Q: The target is Immunity protein 50 of a polymorphic toxin system, from Saccharothrix.

Target sequence: MMNAHLNIYFEYLRRASWSMTRVVVENDGDNVSLSVEATSPGEGLVLRLRFSGVTGLRLQQSEGFSLDLQIIDMTSDGWEGLRYKVTDPEHDILAFWCEDVQVDTL

Starting nanobody, numbered sequentially along the chain: QVQLQESGGGLVQSGGSLRLSCAASRNILILDVVGWYRQAPGNQRELVASIRSSGRLHYVDSVKGRFTISRDIAENTVYLQMNSLNPEDTAVYYCKGLDMSTAYGTSYWGKGTQVTVSS

A: All structures and binding outcomes here are computed predictions, not laboratory measurements.

Q: The first mutant is M100T. The binder's M100, in CDR3, rests against target T55, L82 and W97. Is this predicted to be a better binder than the starting design?

A: No, a far poorer one, with no reliable bound position. Threonine is short, branched and polar, so it probably cannot cover the largely hydrophobic patch that the long, flexible methionine reaches. The starting design remains the running best.

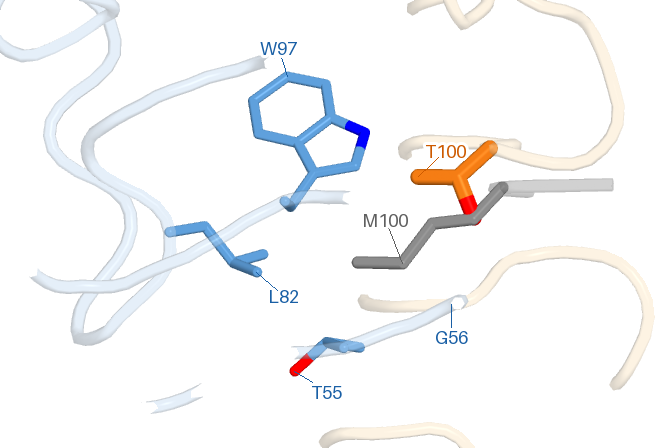
M100T beside target T55, G56, L82 and W97, with the old side chain gray, the new one orange and target residues blue. Dashes in these pictures mark polar contacts in a single prediction; the text follows the consensus of the predictions, so the two can differ.

Q: In CDR2, H58 lies against target E80. Which direction does the predicted affinity move with H58Y?

A: Upward. Y58 lies against the same glutamate, and its larger ring may cover that side chain more fully. H58Y becomes part of the running best.

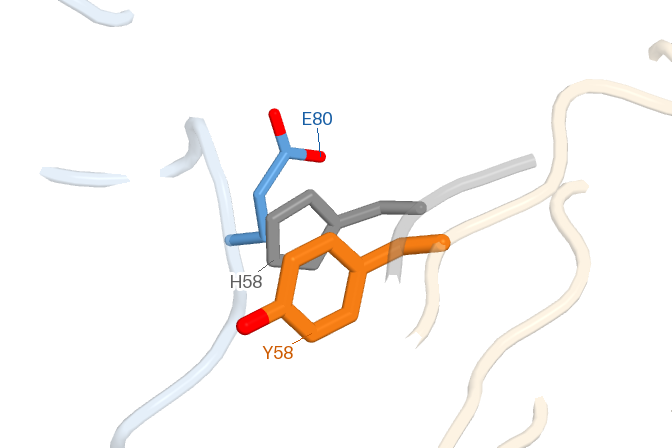
H58Y beside target E80.

Q: Next is R52M+Y104T. R52 in CDR2 forms a salt bridge with target E80, hydrogen-bonds to its backbone and contacts target L82. Y104 in CDR3 leans on target K85 and hydrogen-bonds to it through its own backbone. How does this pair alter predicted recognition of the target?

A: Recognition worsens sharply. M52 only grazes target T55, T104 hardly reaches target K85, and the binder's R56 loses its own salt bridge to target E80. Removing the positive charge beside that glutamate is a plausible cause, but the two changes cannot be separated. Neither is kept.

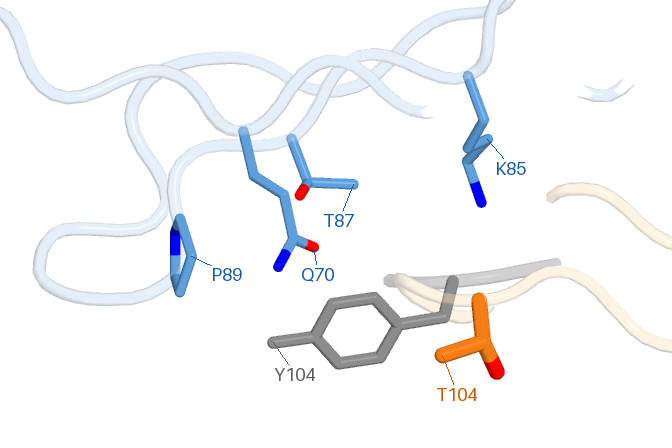
Y104T with target Q70, K85, T87 and P89.

Q: A103 in CDR3 only brushes target R58, K85 and T87, while Y104 has its contact and backbone hydrogen bond with target K85. Is A103P+Y104Q expected to out-bind the running best?

A: Yes, it is. P103 settles against target A95. Q104 gives up the ring's packing but keeps the hydrogen bond to target K85, which needs only the binder's backbone. Proline may stiffen the loop in a useful shape, though this mutant cannot apportion the credit. Both changes are carried forward.

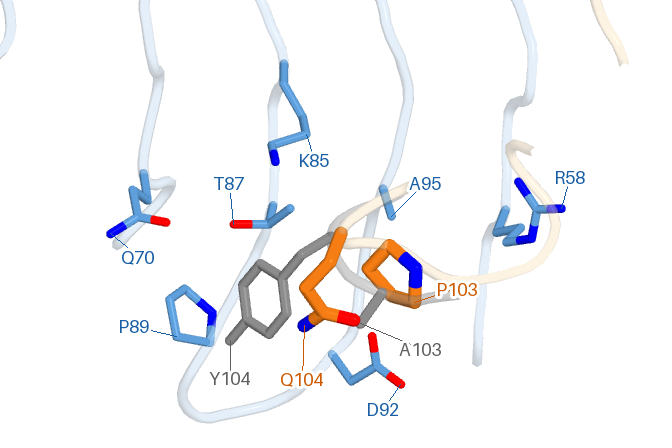
A103P+Y104Q among target R58, Q70, K85, T87, P89, D92 and A95.

Q: G35 in CDR1 just reaches target W79, and S101 in CDR3 lightly touches target R58. Is predicted binding diminished in G35W+S101T?

A: Yes, greatly, and no dependable complex emerges. Replacing the smallest residue with the largest could crowd target W79, although the threonine may also contribute. Both are discarded.

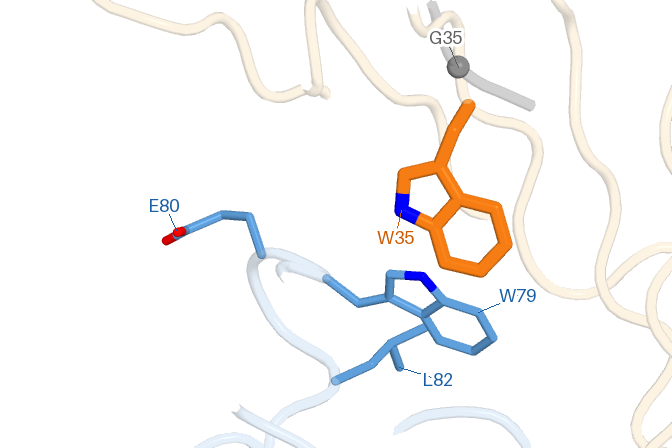
G35W near target W79, E80 and L82.

Q: R52W+M100F puts aromatic rings where R52 engages target E80 and L82, and where M100 meets target T55, G56, L82 and W97. Is it predicted to be a better binder than the running best?

A: No, it is much poorer, and its placement on the target is uncertain. Tryptophan cannot form arginine's salt bridge, and a rigid phenylalanine may not follow the surface as methionine does. Either could be responsible, and R52 and M100 stay.

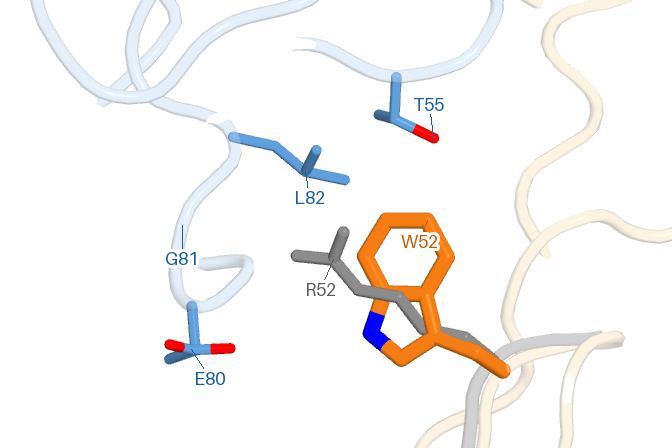
R52W, laid onto the earlier design's pose, with target T55, E80, G81 and L82.

Q: Returning to G35, at the edge of target W79, which way does the computed affinity move with G35D alone?

A: Steeply downward, with no convincing way to dock. Aspartate would put both bulk and charge beside a hydrophobic ring. Together with the G35W mutant, this suggests there is little room for a side chain here. Glycine stays.

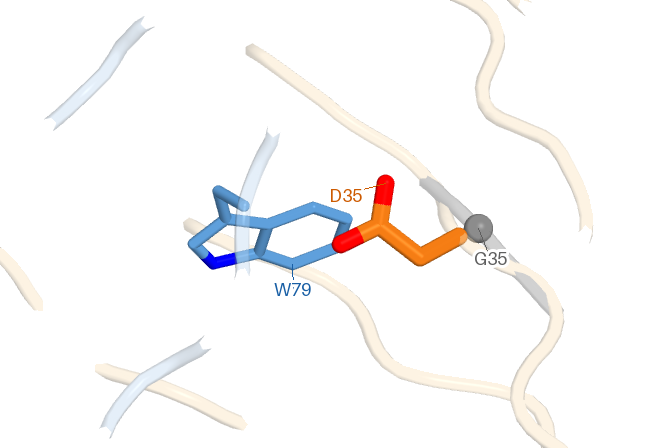
G35D, laid onto the earlier design's pose, beside target W79.

Q: S50 in CDR2 sits against target W79. How does S50H alter the modelled recognition?

A: Recognition becomes far worse, and the binder finds no trustworthy position. Serine already reaches the tryptophan, so a histidine ring probably takes space that the target's side chain needs. The change is dropped.

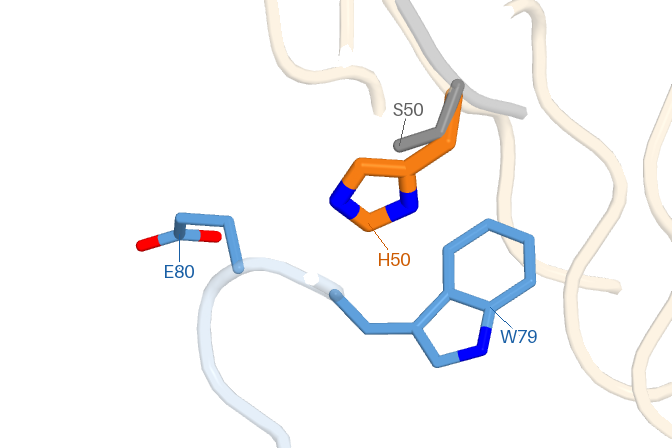
S50H beside target W79 and E80.

Q: V33 in CDR1 also contacts target W79, whereas S107 in CDR3 makes no lasting contact. Can V33I+S107T out-bind the running best in the predictions?

A: Yes, it can. I33 still meets target W79, and T107 stays off the target. Elsewhere, the binder's framework Y37 gains a hydrogen bond to the backbone of target W79, and its K96 gains a salt bridge with target D77, while its R52 loses contact with target L82. Isoleucine's extra carbon may seat the tryptophan more snugly, but an indirect effect of T107 cannot be excluded. Both join the running best.

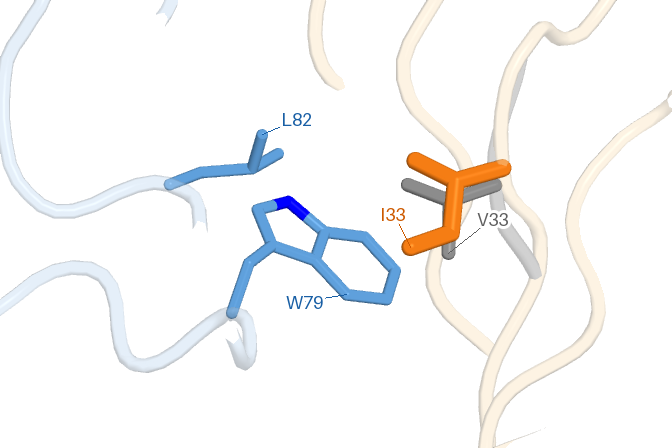
V33I with target W79 and L82.

Q: L31F+V34M alters CDR1, where L31 has no consistent contact and V34 only skims target W79. Is binding predicted to be diminished?

A: No, it is about the same. F31 remains away from the target and M34 still only skims the tryptophan, so the larger side chains seem to add no useful contact. The running best is unchanged.

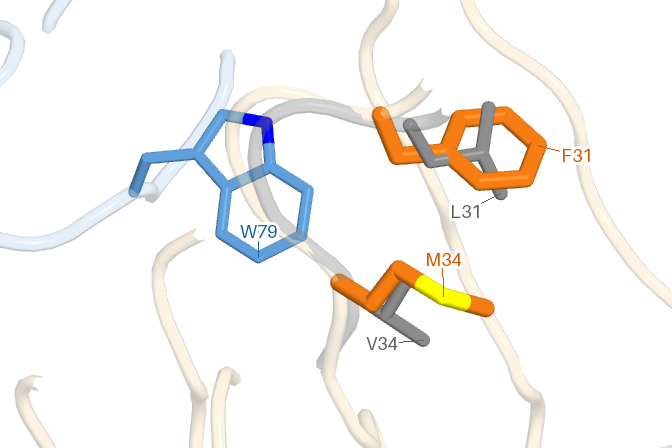
L31F+V34M with target W79.

Q: V34M+L57I pairs the same change at the fringe of target W79 with one at L57, a CDR2 residue without steady contact. Is this expected to be a better binder than the running best?

A: No, they are on par. M34 again makes only a glancing contact, and I57 makes none that lasts. These positions appear to tolerate such hydrophobic swaps without benefiting, and neither is adopted.

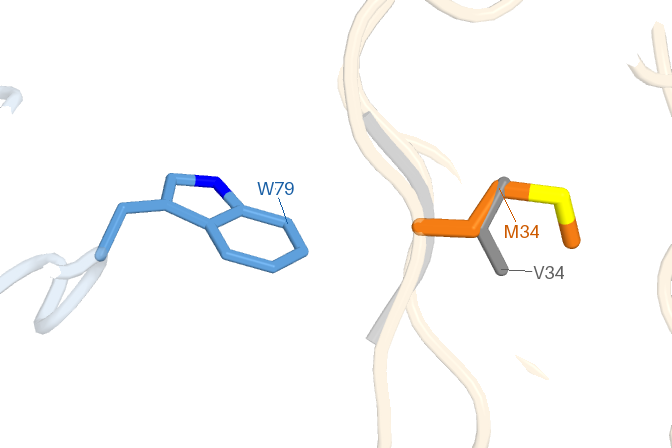
V34M near target W79.

Q: L98 in CDR3 touches both target W79 and target W97. Where does the predicted affinity go with L98E?

A: Far down, leaving no credible bound arrangement. Leucine suits the two aromatic side chains, whereas glutamate would probably have to shed water and bury its charge against them. L98 is retained.

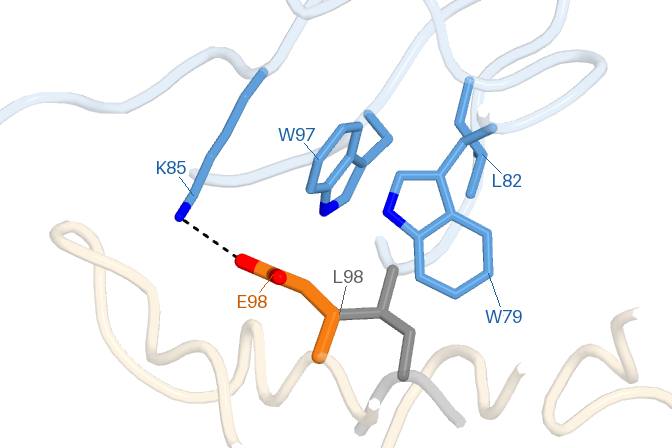
L98E among target W79, L82, K85 and W97.

Q: In CDR3, T102 brushes target R58 and W97, and P103 rests on target R58 and A95. How does T102W+P103W alter predicted recognition?

A: Recognition worsens greatly. W102 merely grazes target R58, while W103 spreads over target D92, I93, L94 and A95. That broader contact does not explain the loss. Two bulky rings and the removal of proline may distort the loop, so touching more of the target need not mean a better fit. Neither change is kept.

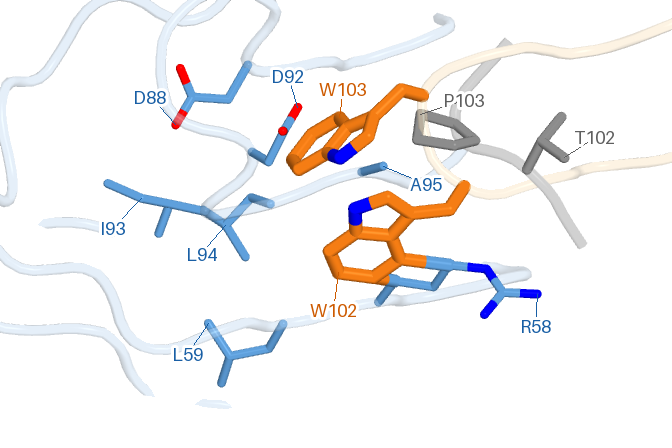
T102W+P103W with target R58, L59, D88, D92, I93, L94 and A95.

Q: T106 in CDR3 has no persistent contact with the target. Is T106I predicted to out-bind the running best?

A: No, it roughly ties. I106 also stays clear of the target, so its hydrophobic side chain presumably has nothing there to pack against. T106 stays.

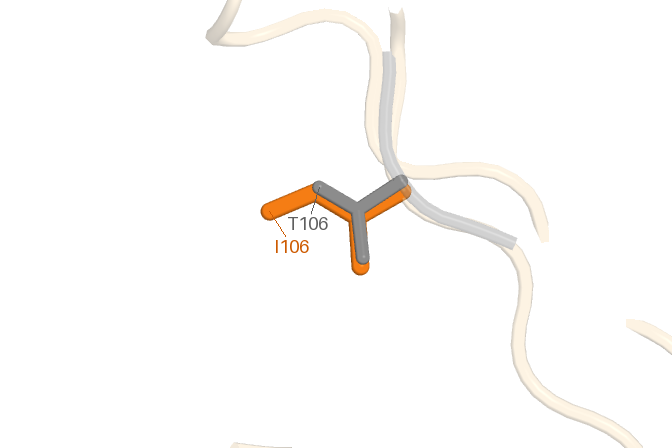
T106I, with no target residue close enough to be drawn.

Q: G35 borders target W79, and T102 lightly touches target R58 and W97. Is computed binding diminished in G35E+T102L?

A: Yes, severely, with no reliable placement. Glutamate fits the pattern of tryptophan and aspartate at binder position 35, where added bulk seems to obstruct target W79. The leucine's own effect is unknown, and both changes are discarded.

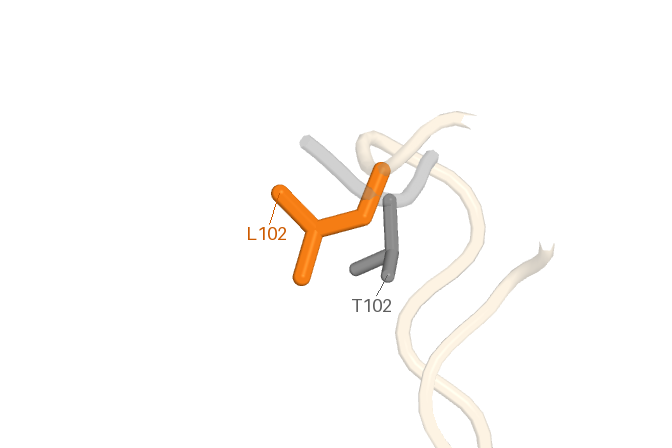
T102L, with no target residue close enough to be drawn.

Q: Q104 hydrogen-bonds through its backbone to target K85. Is Q104Y, which restores the starting residue, predicted to be a better binder than the running best?

A: No, it is a poorer one. Y104 keeps the hydrogen bond and adds contact with target T87, but the binder's P103 loses its hold on target A95. The ring may pull the neighbouring proline out of place. This single change shows that the predictions prefer glutamine to tyrosine in this setting, so Q104 stays.

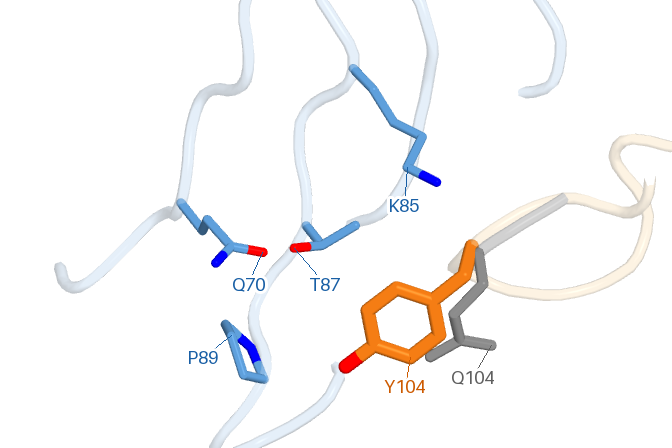
Q104Y with target Q70, K85, T87 and P89.

Q: Which design comes out best overall?

A: The one carrying V33I+H58Y+A103P+Y104Q+S107T. It is predicted to bind far better than the starting design, although confidence in its modelled interface is only moderate.

Final sequence: QVQLQESGGGLVQSGGSLRLSCAASRNILILDIVGWYRQAPGNQRELVASIRSSGRLYYVDSVKGRFTISRDIAENTVYLQMNSLNPEDTAVYYCKGLDMSTPQGTTYWGKGTQVTVSS

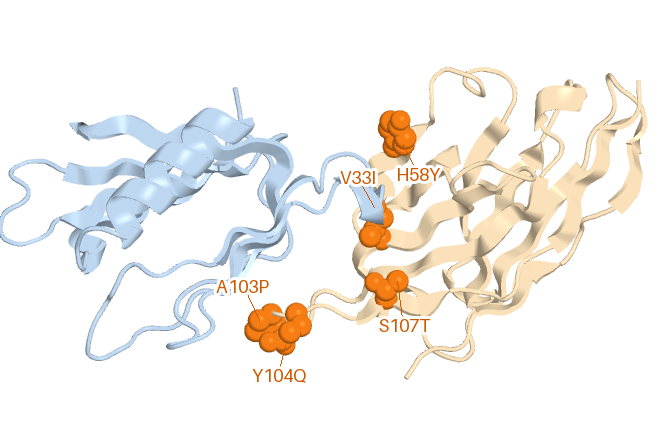
The whole final complex, with the target pale blue, the binder pale orange and the side chains that differ from the start as orange spheres.

Q: What does this target want from a binder?

A: The predictions favor a close, largely hydrophobic fit around target W79, supplied by the binder's I33, Y37, L47, S50, K96 and L98. The binder's L98 also reaches target W97, and its long, flexible M100 covers target T55, G56, L82 and W97. Binder positions 35 and 50 do best left small, as glycine and serine.

Around that core, the predictions favor positive charges facing the target's acidic residues: the binder's R52 and R56 for target E80, and its K96 for target D77. The binder's Y58 adds a ring against target E80, and its Y37 hydrogen-bonds to the target backbone at D77 and W79. Further along CDR3, the favored arrangement has P103 on target R58 and A95, with backbone hydrogen bonds from the binder's S101 to target R58 and from its Q104 to target K85.

In the binder, the predictions argue against bulk at 35 or 50, an acidic side chain at 35 or 98, threonine at 100, paired tryptophans at 102 and 103, and tyrosine at 104 beside the proline. Replacing R52 looks risky too, though it is only ever altered alongside another change. The hydrophobic swaps at 31, 34, 57 and 106, where contact is faint or absent, bring no predicted gain.